A leucine stands out from a helix of our target, a thioredoxin family protein from Terrimonas ferruginea, and both chains of an antibody Fv gather around it. Every structure here is computed rather than measured, as is every verdict on whether a mutation helps, harms or preserves binding.

Target: MRTIICACLLWALPAWSQSAAFSDIMNNALKENKPVVISFSGSDWCLPCMRMHKEIFDTDRFRQATAGYGFYNADFPRRKKNMPAEAVRAVNDSLAARFNPEGKFPFTVVISPAGKLIHSWEGFPDSGIESFYATLQTIRNDYGK

Starting design: VH: QVQLQQSGAELVKPGASVKLSCKASGYTFTNYHLYWVKQRPGQGLEWIGEINLGNGNTNFNEKFKSKATLTVDKSSSTAYMQLSSLTSEDSAVYYCTRLIPDSYWGQGTLVTVSA VL: DIQMTQSPASLSVSVGETVTITCRASENIVKLLAWYQQKQGKSPQLLVYAADNLNDGVPSRFSGSGSGTQYSLKINSLQSEDFGSYYCQHYFFPPWTFGGGTKLEIK

Modelled complex:
């Protein structure tokens, strides 16, 4: 039996941006006095996370709005073949224990260069997309001079 | 050459307050956090807190939250730490520092609390 | 607060020996760990940041390692100028606590 549909589905694999190691992002944030966005995502199961990446994180608007930020994507896939390396999983688990203890997905936080929680968003910001970007600009003005 | 120049030694009475200064030179003052560290004689280092030199925001070790006040004067590139209600436990060397990754330390200010 | 347990508290060694100092964090500090050297009467000086990055101007006989909760500073072929006190510090979630220190003395 032909499986042409399976070949077409391979084109739909998520192509999320790769993050530098969290420690590198934080050391650069300290050096440049930058806040850091942390995204808590489930790349292979969380449909609203996939939407968040496509409609926000992977857009030019977001890149411009976060030019004065560090960005780290803490991914929590469910399929064994998608699991990050053990050291990366340990980092992501520690970040979730500190900043996403209720295990919400998608969940987005901004932290200071010193690791202090500044702001958080639960879920996709359907009714608050302009407020989301306005908050990012307000925070950036406090740090990125 | 980056430098953090701290104010001179202080001899003060119990119950008094003291205001220590840390003047920065050789870099853009407002782009960094400044940290304060305590070291009692023959003992280790304690992180007191930090101030964002650009916006004045502070963050403290809970142990020092009621003891220390951090401020900044951008026009003189000088940060200040006020220590209140001094006791003998406050006798120490106090450092201002820009820690990680471009680490620079002031020379330290000795505070001696003596009746 | 994140506790830093540093060992040993003191160590008496000869020039040319290899020394290892350890720090254990009470929780994962995600490699946000620094090592400092403090000579008598001087301010602390940064040796290592991010667990294993050598600060500029620090001799290559110094190295840091570790991840998670376990970290080490190693000094190969100890020199006379290396005697003094050594401190670890995490810089993850505040407060940024220091280890208790290691006094390194000449035997």

Numbering is sequential along each chain, with no antibody scheme. Binder residues are marked heavy or light, and unmarked residues belong to the target. That leucine is Leu30, and it meets heavy Ile100, light Tyr91 and light Trp96. Each mutant is made from, and compared with, the best design so far, which we call the working design.

We begin with heavy I100V/light N28R. Heavy Ile100 in CDR-H3 rests on Leu30, and light Asn28 in CDR-L1 on Ser94. The predicted outcome is a wash, so we keep the starting design. The shorter valine only grazes Leu30, and the arginine brushes Ala90 and Ser94. Heavy Pro101 now reaches Leu30 and heavy Asn59 reaches Lys116, which may compensate.

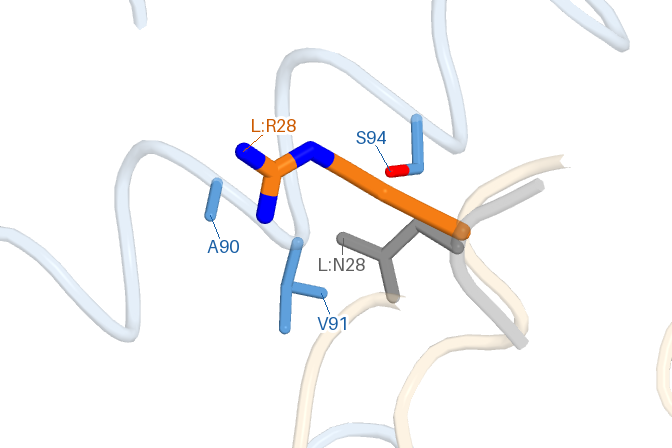
Light N28R beside Ala90, Val91 and Ser94, with the old side chain gray, the new one orange and target residues blue. Throughout, dashed lines are the polar contacts of just the one model drawn; some don't hold up in repeat predictions, and the text doesn't count them.

In heavy N55R/light L32V, we replace a CDR-H2 asparagine that hydrogen-bonds to the Asp142 backbone and a CDR-L1 leucine lying against Ser23 and Met26. With both mutations present, the modelled hold loosens sharply, and we discard them. No reliable pose emerges, so contacts cannot tell us why.

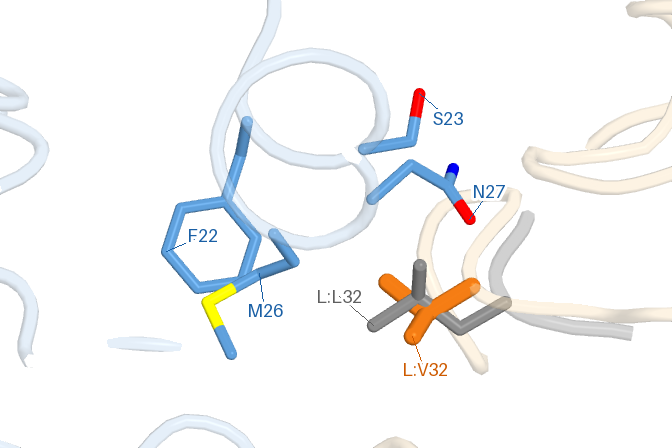
Light L32V with Phe22, Ser23, Met26 and Asn27.

Light L32R/F92K changes that same leucine along with a CDR-L3 phenylalanine that touches Leu95 and Arg98. Put simply, this binder is predicted to stick less tightly, and we set it aside. It adopts a different pose, with the arginine bonding to the backbones of Ala96, Asn100 and Pro101 and the lysine finding no steady partner. Two positive charges probably suit the original, largely nonpolar patch poorly.

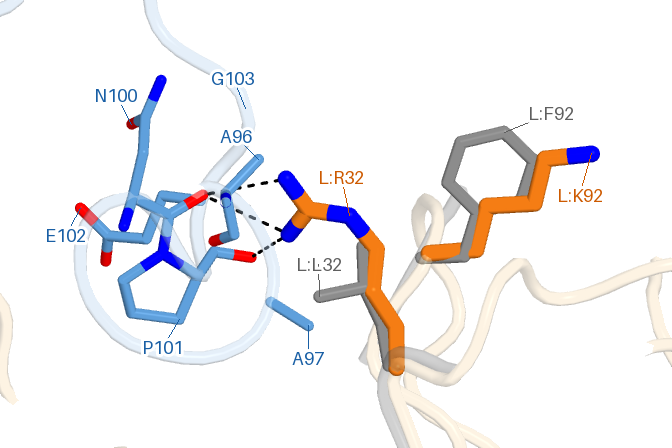
Light L32R/F92K near Ala96, Ala97, Asn100 and Pro101, with the old binder laid onto the new pose.

Now take heavy Y32Q/light P94Q. The CDR-H1 tyrosine skims Lys31 and Asn33, and the CDR-L3 proline skims Ala114 and Gly115. The computed outcome is a gain, and this becomes the working design. Light Gln94 settles against Ala114, while heavy Gln32 makes only glancing contacts. Heavy Asn31 gains a backbone hydrogen bond to Asn33, and heavy Pro101 and heavy Asp102 meet Leu30 and Lys31, although some contacts go, including the heavy Asn55 bond. The benefit may come from this wider resettling, and neither mutation can claim it alone.

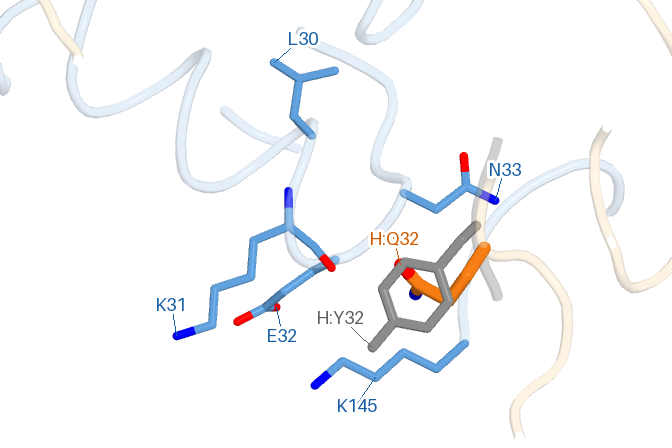
Heavy Y32Q with Leu30, Lys31, Glu32, Asn33 and Lys145.

Light V30Y/F93V alters a CDR-L1 valine seated on Phe22 and Val91 and a CDR-L3 phenylalanine against Arg98 and Gly115. With these in place, the predicted hold stays about the same, and the working design stands. Both new residues keep the old partners, and the tyrosine adds Leu95 and a hydrogen bond to Ser94. Losses may offset this, since heavy Asp102 leaves Lys31 and light Leu32 leaves Ser23.

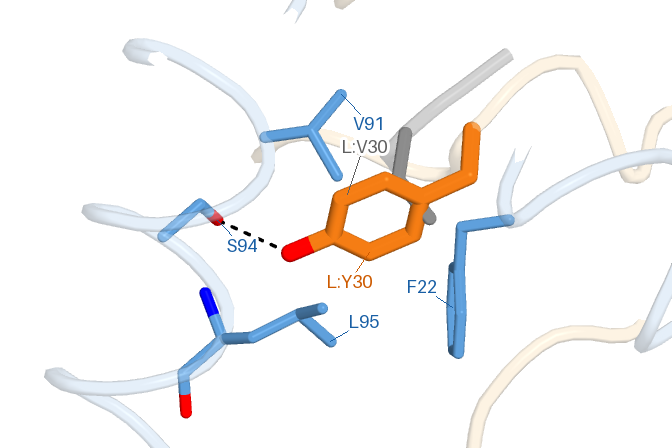
Light V30Y with Phe22, Val91, Ser94 and Leu95.

Heavy L99P/light F93V pairs the same phenylalanine mutation with one at a CDR-H3 leucine that has no steady target contact. In short, the binder is expected to stick more tightly, and we carry both forward. The proline reaches Leu30, while the valine retains Arg98 and Gly115. Proline may favor a useful loop shape, though neither mutation is tested alone.

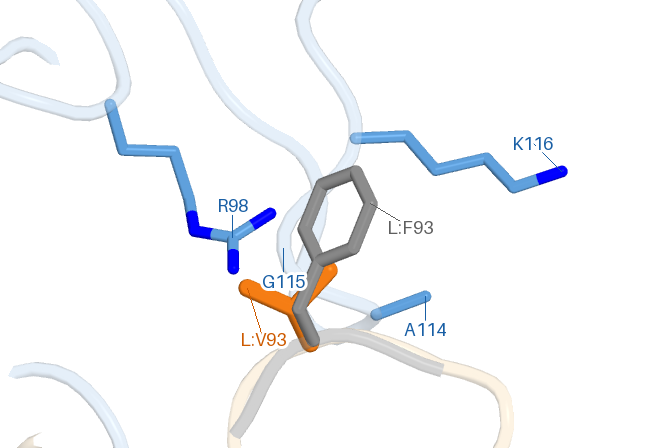
Light F93V with Arg98, Ala114, Gly115 and Lys116.

Consider heavy N55Q/light A50R. Heavy Asn55 by now only brushes Asp142, as light Ala50 in CDR-L2 does Asn27. Against the working design, the prediction is a draw, so neither is kept. The glutamine restores the bond to the Asp142 backbone, and the arginine lies along Ser23 and Asn27 and forms a salt bridge with Asp24. The cost of desolvating and ordering these flexible side chains may cancel their benefit.

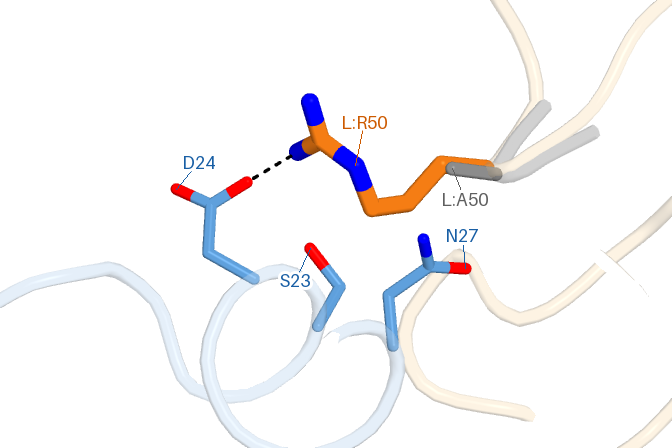
Light A50R with Ser23, Asp24 and Asn27.

Heavy N59M/light Y49E replaces a CDR-H2 asparagine without a steady partner and a framework tyrosine that grazes Asn27. Given this pair, the computed grip weakens, and we drop it. The methionine finds no partner either, and the glutamate still only grazes Asn27. Heavy Pro101 replaces heavy Pro99 on Leu30, but the contacts offer no clear explanation.

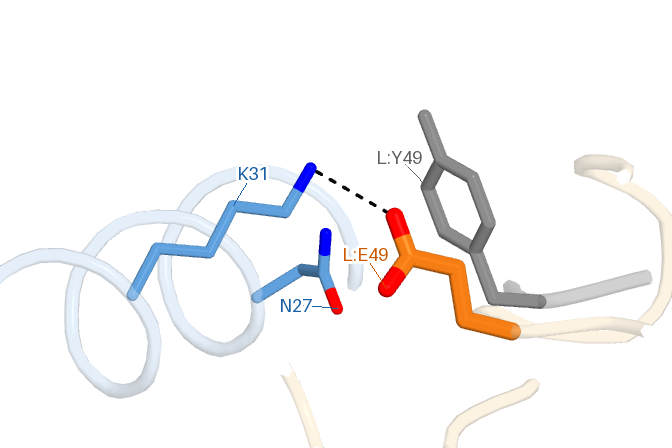
Light Y49E with Asn27 and Lys31.

Heavy N59G/light L32M revisits that asparagine and the leucine on Ser23 and Met26. Plainly put, the mutant is predicted to bind less tightly, so it is not kept. The glycine skims Lys116, the methionine keeps both partners and adds Phe22, and new hydrogen bonds appear elsewhere, although heavy Pro99 leaves Leu30. Both replacements are more flexible, which may cost more than the added contacts repay.

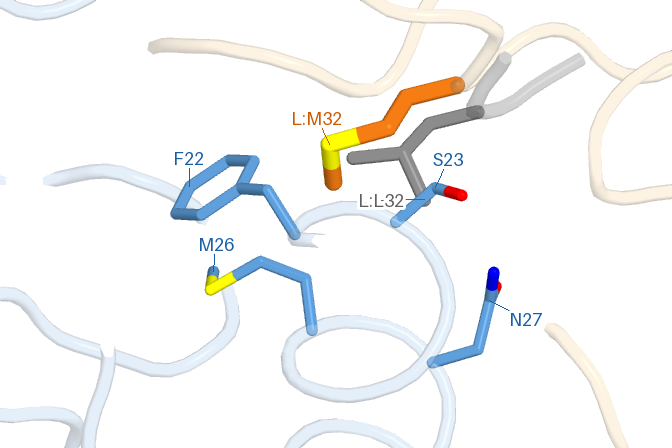
Light L32M with Phe22, Ser23, Met26 and Asn27.

With heavy N55P/light A50P, we return to the residues that lightly touch Asp142 and Asn27. The modelled result is a loss, leaving the working design unchanged. Light Pro50 sits against Ser23 and Asn27, but heavy Pro55 has no lasting contact, and heavy Pro99 again leaves Leu30. The new prolines may constrain their loops unfavorably.

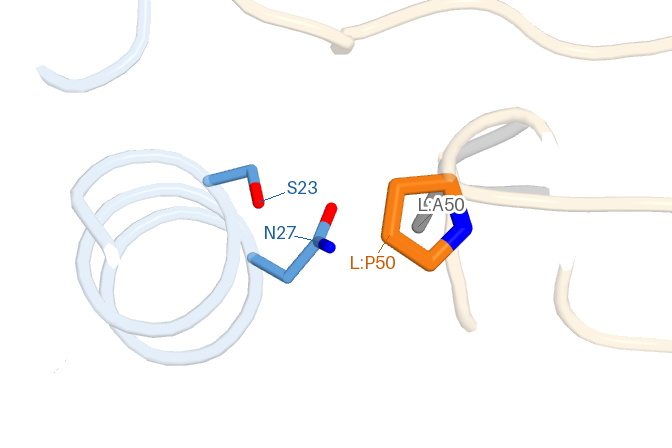
Light A50P with Ser23 and Asn27.

Next comes heavy N31D/light N28Y. Heavy Asn31 in CDR-H1 hydrogen-bonds to Asn33 and the Tyr143 backbone, while light Asn28 rests on Ser94. Once both are changed, the predicted hold loosens greatly, and we reject the pair. The tyrosine covers Ala90 and Ser94, but the aspartate loses the hydrogen bonds and scarcely reaches Asn33. A likely reason is that its carboxylate cannot donate hydrogen bonds as an amide does, though the tyrosine may share the blame.

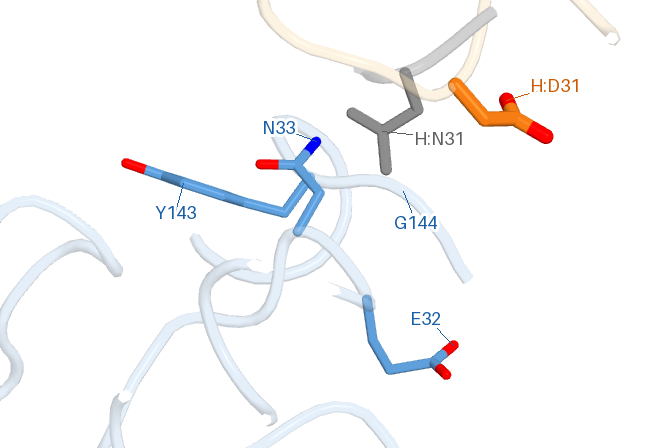
Heavy N31D with Glu32, Asn33, Tyr143 and Gly144.

Heavy L53P/G54K changes two CDR-H2 residues, neither in steady contact with the target. Put simply, the binder is computed to stick more tightly, and it becomes the working design. The lysine lies along Asp142 and Tyr143 and bonds to the Gly144 backbone. Heavy Asn52 and heavy Gln32 gain bonds to the backbones of Asp142 and Leu30. The proline makes no steady contact but may shape the loop toward the target's tail. Light Gln94 loses a backbone bond to Ala114, and heavy Pro99 leaves Leu30 here too, so that departure alone is a poor explanation for earlier losses.

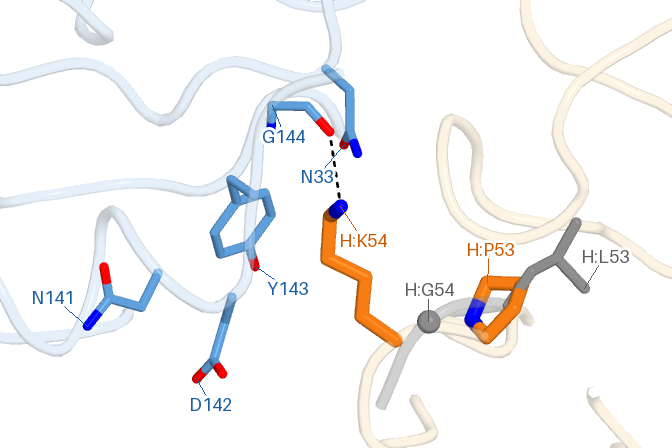
Heavy L53P/G54K near Asp142, Tyr143 and Gly144, with the old binder laid onto the new pose.

Light V30T/L32P replaces the valine on Phe22 and Val91 and the leucine on Ser23 and Met26. The predicted outcome is a large loss, and neither is kept. The threonine retains only Val91, the proline has no stable contact, and hydrogen bonds reshuffle across the heavy chain. CDR-L1 has probably lost much of its nonpolar footing.

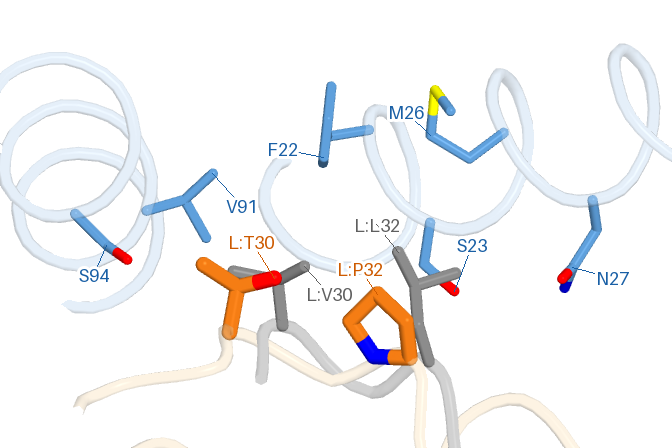
Light V30T/L32P with Phe22, Ser23, Met26 and Val91.

In heavy P101V/light Y91N, the original CDR-H3 proline touches Leu30 and Lys31, while the CDR-L3 tyrosine lies against Leu30 and Asn27 and bonds to the latter. With these mutations, the modelled hold slackens, so the working design stays. The valine touches Asn27 and Lys31, and the asparagine still bonds to Asn27, but neither covers Leu30. Losing that cover probably matters, even though heavy Pro99 returns there.

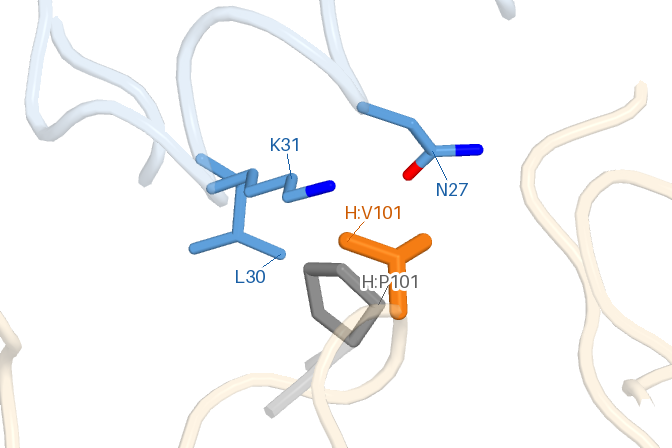
Heavy P101V with Asn27, Leu30 and Lys31.

The best design overall carries heavy Y32Q/L53P/G54K/L99P and light F93V/P94Q, and is predicted to bind far better than the start.

Final design: VH: QVQLQQSGAELVKPGASVKLSCKASGYTFTNQHLYWVKQRPGQGLEWIGEINPKNGNTNFNEKFKSKATLTVDKSSSTAYMQLSSLTSEDSAVYYCTRPIPDSYWGQGTLVTVSA VL: DIQMTQSPASLSVSVGETVTITCRASENIVKLLAWYQQKQGKSPQLLVYAADNLNDGVPSRFSGSGSGTQYSLKINSLQSEDFGSYYCQHYFVQPWTFGGGTKLEIK

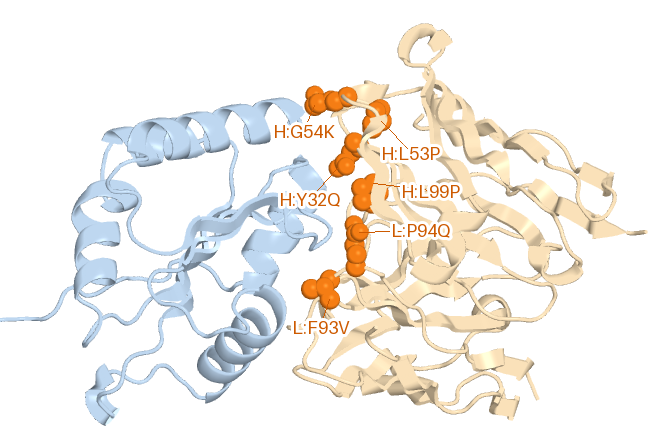
The final complex, with the target pale blue, the binder pale orange and side chains that differ from the start as orange spheres.

The predictions favor a nonpolar center with a polar rim. Leu30 is best covered by rings, here heavy Pro101, light Tyr91 and light Trp96. The patch around Phe22, Met26, Val91 and Leu95 suits hydrophobic side chains at light 30, 32 and 92, with valine or tyrosine tolerated at light 30. At the rim, the models favor amides at heavy 31, heavy 32 and light 94, and lysine at heavy 54 against the target's tail. Light Glu27 and heavy Asp102 supply acids for Arg98 and Lys31.

Because the mutations come in pairs, advice on any single position is tentative. Still, every mutant that replaces light Leu32 is predicted to bind worse, and prolines accompany gains at heavy 53 and 99 but losses at heavy 55, light 32 and light 50. The predictions also argue against putting charges on the nonpolar patch, placing an acid at heavy 31, or uncovering Leu30.